Client: The target is a DUF1440 domain-containing protein from the Terrabacteria group: MRDAGRGLLAGTMATVGMSALMLAGRRAGLLGKMPPEKITAHLLDRLGLRHDRETQDLLATLLHVGFGALAGAGFEVARRRLRPPLPRLLQGLAFGTAVWTVSYAGWVPALGIMAPPNRDRPGRPAVMLAAHWVYGALLALLSGPQNPAARRRGR

The starting minibinder is: DDEYEKKMMDIEFEGLKKSVDDFFKEAIDKGLNPDETYALRTQTKTNVTNFKIAFKKYDETGDKEYLKKAIEAVGKIAAIFAIIEIEEEQ

In silico complex, binder last:
Amino acid sequence: MRDAGRGLLAGTMATVGMSALMLAGRRAGLLGKMPPEKITAHLLDRLGLRHDRETQDLLATLLHVGFGALAGAGFEVARRRLRPPLPRLLQGLAFGTAVWTVSYAGWVPALGIMAPPNRDRPGRPAVMLAAHWVYGALLALLSGPQNPAARRRGR
Amino acid sequence: DDEYEKKMMDIEFEGLKKSVDDFFKEAIDKGLNPDETYALRTQTKTNVTNFKIAFKKYDETGDKEYLKKAIEAVGKIAAIFAIIEIEEEQ
């Protein structure tokens, strides 16, 4: 329970960091429309729902943060259950890369929401990968120890 | 009309502040020392606010000194959670 709660906080903070990197990439002209905007617009179109832009923007943000928080909870729980023999930072970077691969290179283009990375806007795949590395690094830095019970027992 | 970017970070920072409150409330409910836990919560929330302010100024100006200040705030948050990890290990 504390594992999942810490993971939710870490995931939320990591999402904020990722969003900050995505905004910097957009400011540099590398990103175009934000992927959460595109995903949410596609979902609303598929459901036949018409909404004003304010509602779409709010929903896009809530889904983005909610997904990142839940993924962070999953990361924290999985780290404590599986205890990977990797440095904490590498666990985070691998997780961020996996999320990028499954979503940005996987189901997002498979559903026709965006082009796959090899046919996407120049620069966006790299900015998105870097954003997921920021997400994973922050997730790792804010995560708890993966062996808390063993350490307490050894004292 | 790119209002999404302007609103997204505000909403995300409010969600982060709530998540900090929820985490530290749960920690106190589980029996951690309230005085120490409130102090750590206060420090965490202060640095979340500092991060928000610094990043918004970076976004408004492009001045990389504000980006540096935002990174410093994140580092202080990470240090607070390292302290929590040490206390949990004892």
């Amino acid at each position: 329970m504390r594992d999942a709660g810490r993971g939710l906080l870490a995931g939320t903070m990591a999402t904020v960091g990722m969003s900050a990197l995505m905004l910097a990439g957009r400011r540099a002209g590398l990103l175009g429309k934000m992927p959460p905007e595109k995903i949410t617009a596609h979902l609303l179109d598929r459901l036949g729902l018409r909404h004003d832009r304010e509602t779409q923007d709010l929903l896009a943000t809530l889904l983005h943060v909610g997904f990142g928080a839940l993924a962070g909870a999953g990361f924290e729980v999985a780290r404590r259950r599986l205890r990977p023999p990797l440095p904490r930072l590498l666990q985070g970077l691998a997780f961020g890369t996996a999320v990028w691969t499954v979503s940005y290179a996987g189901w997002v283009p498979a559903l026709g929401i965006m082009a796959p990375p090899n046919r996407d806007r120049p620069g966006r795949p790299a900015v998105m990968l870097a954003a997921h590395w920021v997400y994973g690094a922050l997730l790792a830095l804010l995560s708890g120890p993966q062996n808390p019970a063993a350490r307490r027992r050894g004292r | 009309d790119d209002e999404y970017e302007k609103k997204m970070m505000d909403i995300e920072f409010e969600g982060l502040k709530k998540s900090v409150d929820d985490f530290f409330k749960e920690a106190i409910d589980k029996g951690l020392n309230p005085d120490e836990t409130y102090a750590l919560r206060t420090q965490t929330k202060t640095n979340v606010t500092n991060f928000k302010i610094a990043f918004k100024k970076y976004d408004e100006t492009g001045d990389k000194e504000y980006l540096k200040k935002a990174i410093e705030a994140v580092g202080k948050i990470a240090a607070i959670f390292a302290i929590i990890e040490i206390e949990e290990e004892q």

Consultant: All structures and binding effects here are computed estimates, untested by experiment.

Client: Can a variant with methionine in place of the binder's Phe51 out-bind our reference, the starting design?

Consultant: No, it is predicted to fall far short. Phe51, on helix 2, rests against the target's Met13 and Val16, and the variant has no reliable bound structure. Methionine is also hydrophobic, so this patch may need the ring's bulk or rigidity.

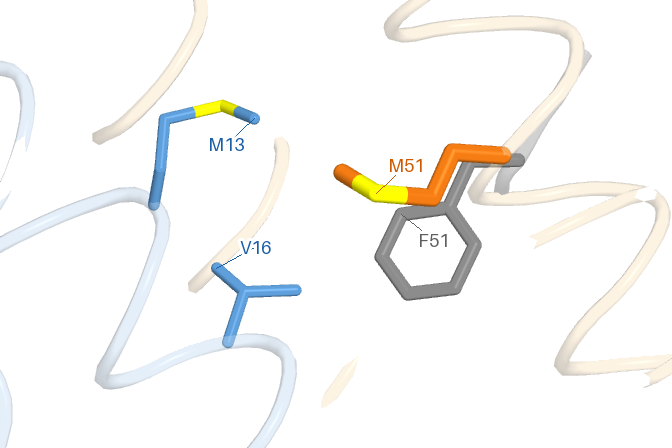
Methionine in place of Phe51 near target Met13 and Val16, with the old side chain gray, the new one orange and target residues blue. These views use one predicted model apiece and draw its polar contacts as dashes; the text follows the consensus of the predictions, so the two can differ.

Client: Tell me whether histidine in place of Tyr4, with arginine in place of Glu88, leaves binding better or worse.

Consultant: Far worse, by prediction. Tyr4, on helix 1, lies against target Met34, Glu37, Asp57 and Ala60, while Glu88, on helix 3, forms a salt bridge with target Arg6. The variant's placement is uncertain. A smaller ring and repulsion between arginines are both plausible causes.

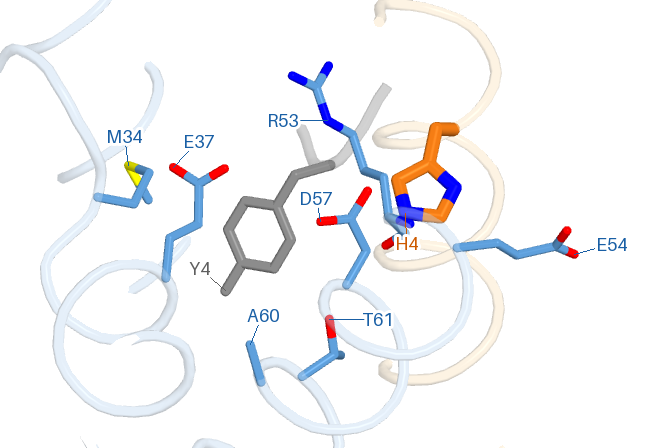
Histidine in place of Tyr4, overlaid on the earlier pose near target Met34, Glu37, Asp57 and Ala60.

Client: Glutamate in place of Met9: keep or toss?

Consultant: Toss; predicted binding worsens sharply. Met9, on helix 1, meets target Ser19, Ala20 and Leu23. No dependable complex emerges with glutamate, probably because burying a charge against this largely nonpolar surface is costly.

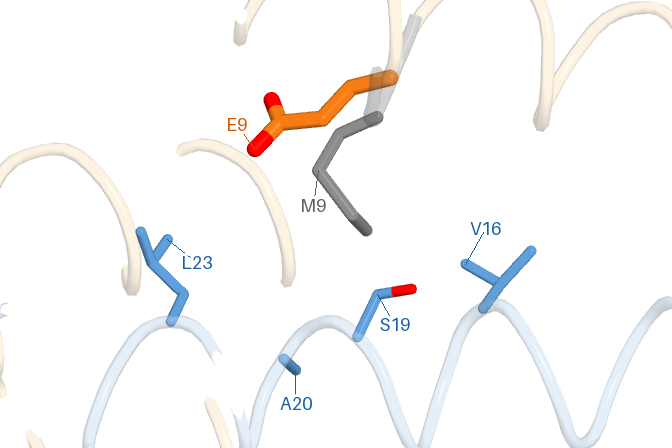
Glutamate in place of Met9, near target Ser19, Ala20 and Leu23.

Client: Should tyrosine in place of Asp2, leucine in place of Phe51 and aspartate in place of Phe55 make binding worse than the reference's?

Consultant: Yes, it is expected to be far worse. Asp2 pairs with target Arg26, Phe51 covers target Met13 and Val16, and Phe55 covers target Ala20 and Leu23. The variant gives up that charge pair and both rings and cannot be placed reliably, though no single substitution can be blamed.

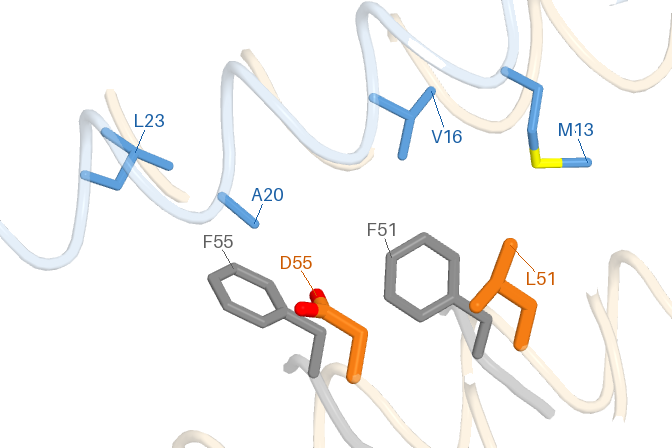
Leucine in place of Phe51 and aspartate in place of Phe55, near target Met13, Val16, Ala20 and Leu23.

Client: Can the variant with alanine in place of the binder's Ser19 out-bind the reference?

Consultant: No, the prediction is a tie. This helix 1 serine touches target Leu9, whereas alanine touches target Thr12. The hydroxyl seems dispensable, but with nothing gained, serine stays.

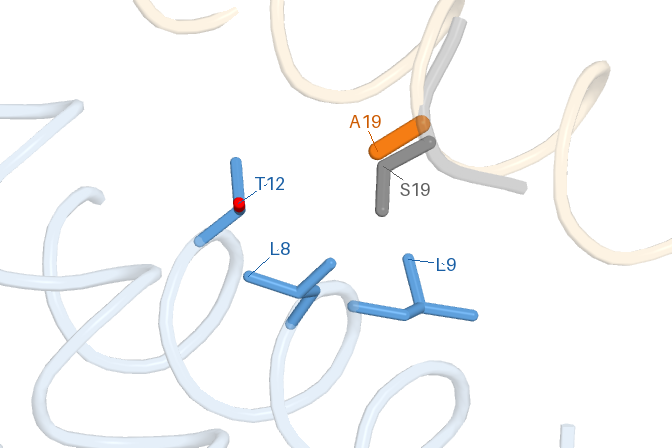
Alanine in place of binder Ser19, near target Leu8, Leu9 and Thr12.

Client: Is binding better or worse with leucine in place of Glu26, glutamate in place of Asp59 and isoleucine in place of Val74?

Consultant: Much worse, as modeled. Glu26 only grazes target Arg2, Asp59 holds target Arg27 through a salt bridge and a backbone hydrogen bond, and Val74 meets target Met13. Larger side chains at 59 and 74 might spoil the fit, but without a trustworthy pose the cause stays open.

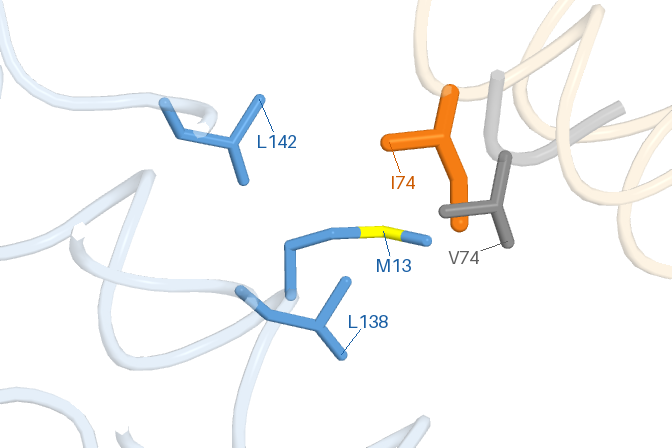
Isoleucine in place of Val74, near target Met13, Leu138 and Leu142.

Client: Valine in place of Leu16, arginine in place of Glu26 and lysine in place of Glu85: keep or toss?

Consultant: Toss; computed binding drops steeply. Leu16 sits against target Thr12, Met13 and Val16, and Glu85 pairs with target Arg88. The variant has no convincing pose. Valine is shorter and less suited to a helix, and lysine could repel that arginine, so either may contribute.

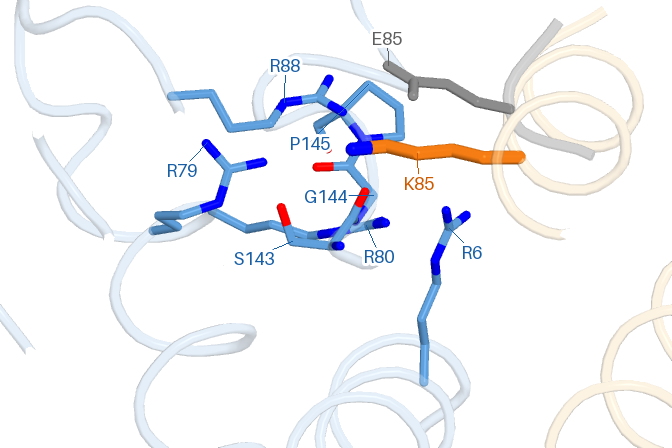
Lysine in place of Glu85, overlaid on the earlier pose near target Arg80, Arg88 and Pro145.

Client: Should we expect weaker binding with histidine in place of Met8 and tryptophan in place of Glu89?

Consultant: Yes, far weaker in the prediction. Met8 nestles among target Ser19, Leu23, Met34 and Thr61, while Glu89 forms a salt bridge with target Arg151. The new contacts are uncertain. A polar ring may fit poorly where flexible methionine sits, and tryptophan cannot preserve the charge pair.

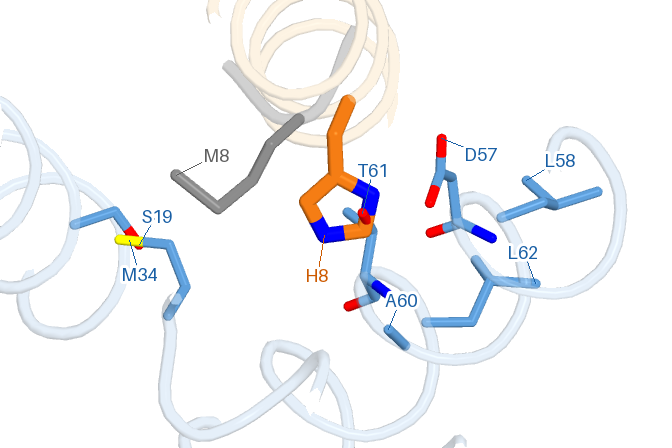
Histidine in place of Met8, overlaid on the earlier pose near target Ser19, Met34 and Thr61.

Client: Can methionine in place of Leu16, glutamine in place of Glu26 and tyrosine in place of Phe55 beat the reference?

Consultant: No, modeled binding falls far short. Leu16 and Phe55 lie along the target's largely nonpolar stretch from Thr12 to Leu23, while Glu26 is peripheral. The variant finds no well-defined placement. That stretch may be sensitive to a changed shape or an added hydroxyl.

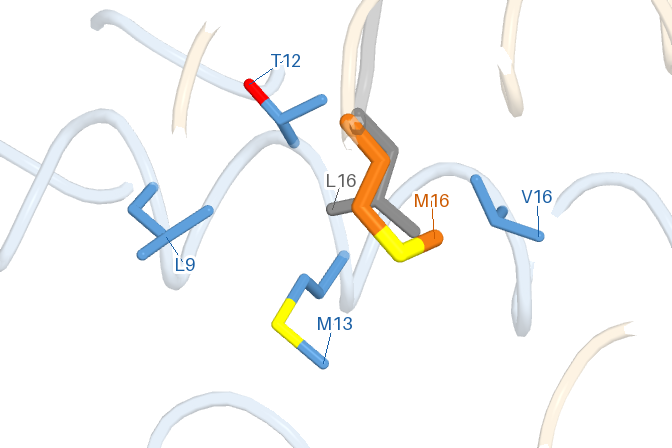
Methionine in place of Leu16, near target Thr12, Met13 and Val16.

Client: Tell me whether arginine in place of Lys7, with glutamine in place of Glu26, leaves binding better or worse.

Consultant: Better, by prediction, and both enter the reference. Lys7, on helix 1, only brushes target Glu54; arginine settles against it and forms a salt bridge with target Asp57. Gln26 has no lasting contact. Elsewhere, Ile11 gains target Leu58, and target Leu23 trades binder Met8 and Met9 for Asp59. Arginine's reach is a plausible explanation, though its effect is not isolated.

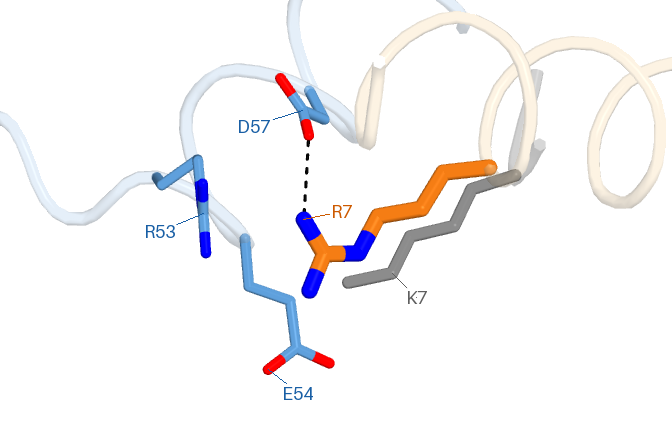
Arginine in place of Lys7, near target Arg53, Glu54 and Asp57.

Client: Serine in place of Asp1: keep or toss?

Consultant: Keep; predicted binding improves. Aspartate at the binder's tip has no stable partner, whereas serine hydrogen-bonds to target Glu37, including through the backbone. A neutral hydroxyl probably approaches that acid more easily than another negative charge does. Asp59 loses its contact with target Leu23, but Ser1 carries forward.

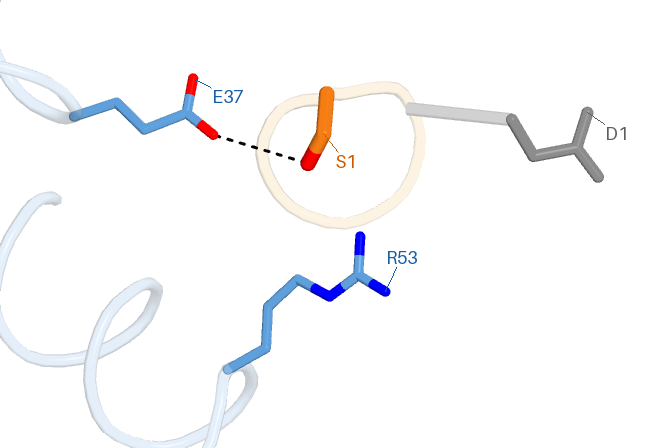
Serine in place of Asp1, with the old binder overlaid on the new pose near target Glu37 and Arg53.

Client: Should the variant with aspartate in place of Phe23 and isoleucine in place of Glu89 bind worse?

Consultant: Yes, it is computed to bind worse than the reference. Phe23, on helix 1, lies against target Arg6 and Leu9; aspartate retains Leu9 and forms salt bridges with target Arg2 and Arg6. Glu89 makes only glancing contacts in this reference, while isoleucine meets target Arg151. However, Ile77 loses target Met13, and Glu85 and Glu88 switch arginine partners. The new charge pairs apparently do not repay the losses.

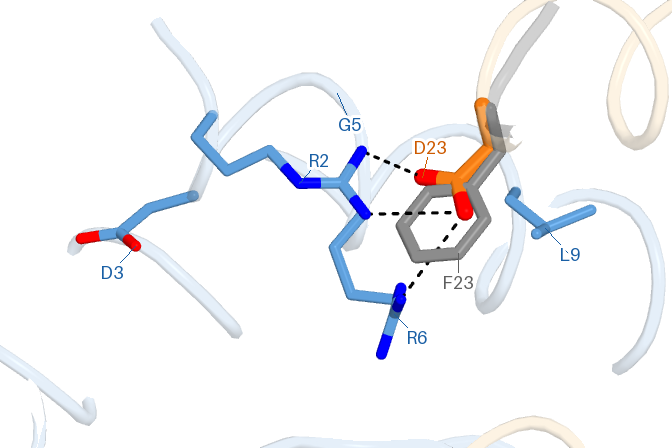
Aspartate in place of Phe23, near target Arg2, Arg6 and Leu9.

Client: Can lysine in place of Ile11, with methionine in place of Glu12, beat the reference?

Consultant: No, it is predicted to trail by a wide margin. Ile11 contacts target Leu58 and Thr61, while Glu12 hydrogen-bonds to target Ser19 and touches target Thr61 and Val65. The variant's pose is unresolved. Adding charge at a hydrophobic contact and removing that hydrogen bond could each hurt.

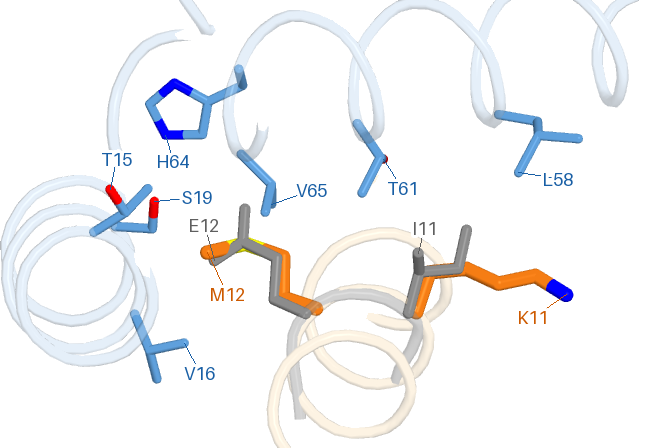
Lysine in place of Ile11 and methionine in place of Glu12, near target Ser19, Leu58, Thr61 and Val65.

Client: Is binding better or worse with phenylalanine in place of Tyr4, tyrosine in place of Phe23 and valine in place of Ala78?

Consultant: Better, as modeled, and all three join the reference. Both rings keep their packing partners, although position 4 loses a backbone hydrogen bond to target Asp57. On helix 3, Ala78 hardly reaches target Leu141 and Leu142, whereas valine fits against both. Binder Tyr58 also gains target Ala24 and Arg27. Filling the gap at 78 may help, but the credit cannot be separated.

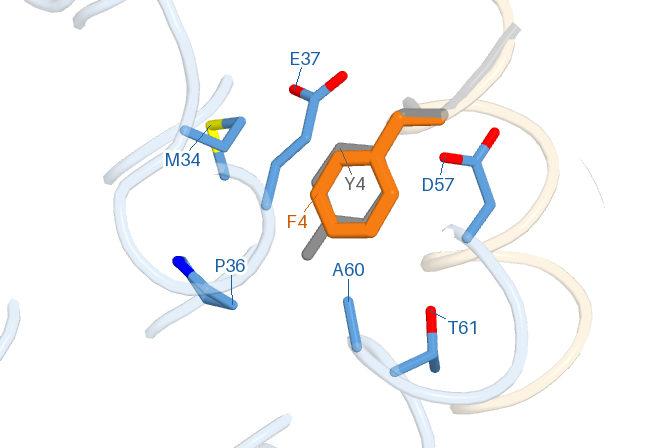
Phenylalanine in place of Tyr4, near target Met34, Glu37, Asp57 and Ala60.

Client: Tryptophan in place of Met9 and phenylalanine in place of Val78: keep or toss?

Consultant: Toss; expected binding worsens greatly. Position 9 keeps target Leu23 and exchanges target Ser19 for Ala20, while Phe78 adds target Leu138. Meanwhile Phe51, Phe55 and Tyr58 lose target Met13, Leu23 and Ala24, respectively. The bulkier rings may wedge helix 2 away from the target.

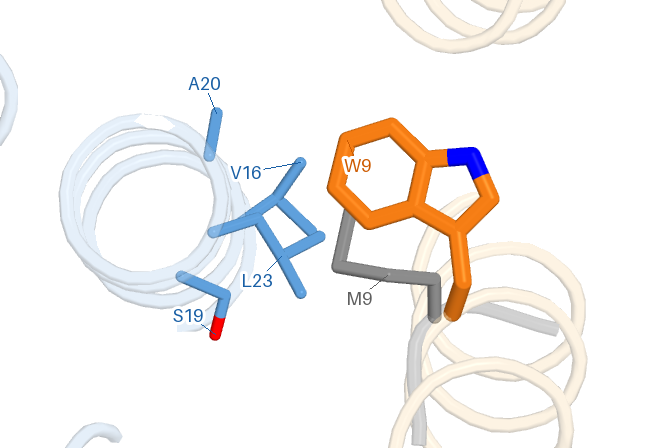
Tryptophan in place of Met9, near target Ser19, Ala20 and Leu23.

Client: Should serine in place of Glu5, with leucine in place of Gly15, weaken binding?

Consultant: No, binding is predicted to improve, and both carry forward. Glu5 touches target Leu23 and Met34 and forms a salt bridge with target Arg26; serine only skims them. Gly15 scarcely meets target Thr12, while leucine reaches target Val65. Leucine may add hydrophobic burial and steady helix 1, though serine's own effect is unknown.

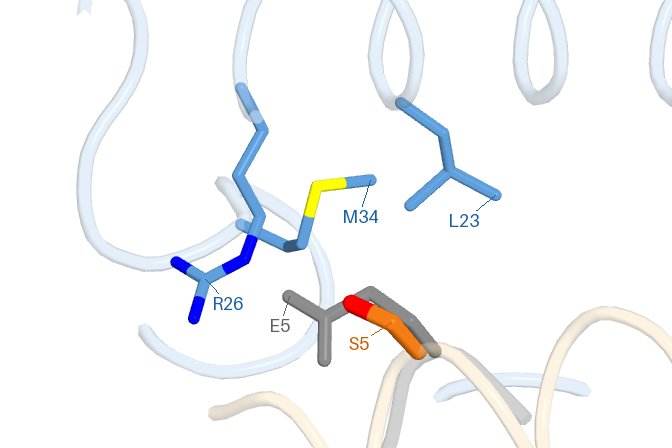
Serine in place of Glu5, near target Leu23, Arg26 and Met34.

Client: Can the variant with threonine in place of Val74 out-bind the reference?

Consultant: No, it roughly ties in the prediction, so valine stays. Val74 contacts target Met13, whereas threonine just brushes target Leu138, and Phe51 shifts from target Met13 to Ala20. This helix 3 position seems to tolerate a polar side chain of similar size.

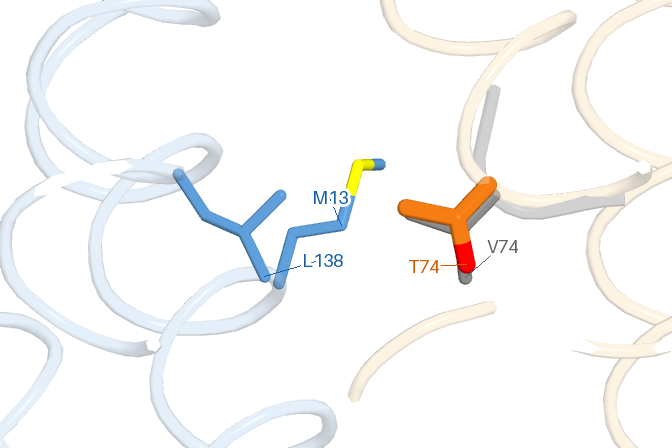
Threonine in place of Val74, near target Met13 and Leu138.

Client: Which design is best overall?

Consultant: The one carrying Ser1, Phe4, Ser5, Arg7, Leu15, Tyr23, Gln26 and Val78. Its modeled interface is confident, and it is predicted to bind far better than the start: SDEFSKRMMDIEFELLKKSVDDYFKQAIDKGLNPDETYALRTQTKTNVTNFKIAFKKYDETGDKEYLKKAIEAVGKIVAIFAIIEIEEEQ

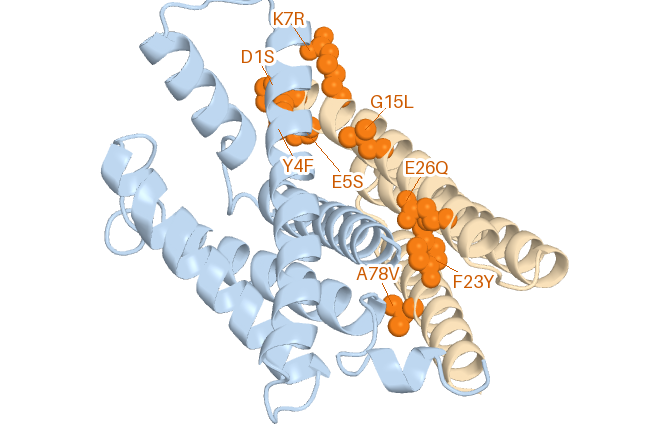
The final complex, with the target pale blue, the binder pale orange and side chains that differ from the start as orange spheres.

Client: What does this target want from a binder?

Consultant: The predictions favor a closely fitted hydrophobic face along the target helix running through Leu9, Met13, Val16 and Leu23. Binder Met8, Met9, Leu16, Phe51 and Phe55 supply much of it, with the clearest evidence for methionine at 9 and phenylalanine at 51. Around them, the favored design has aromatic rings at 4 and 23, and aliphatic side chains at 11, 15 and 78 that reach target Leu58, Val65, Leu141 and Leu142.

Its polar contacts pair Ser1 with target Glu37, Arg7 with target Asp57 and Glu12 with target Ser19, while acids at 2, 59 and 85 face target arginines. Alanine at 19 and threonine at 74 appear tolerated.

The predictions argue against glutamate at 9 and methionine at 51. Less certainly, because the substitutions come in groups, they disfavor charges at 11, 23 and 55, positive residues at 85 and 88, and large rings at 9 and 78. New contacts seem worth having only when the central packing survives.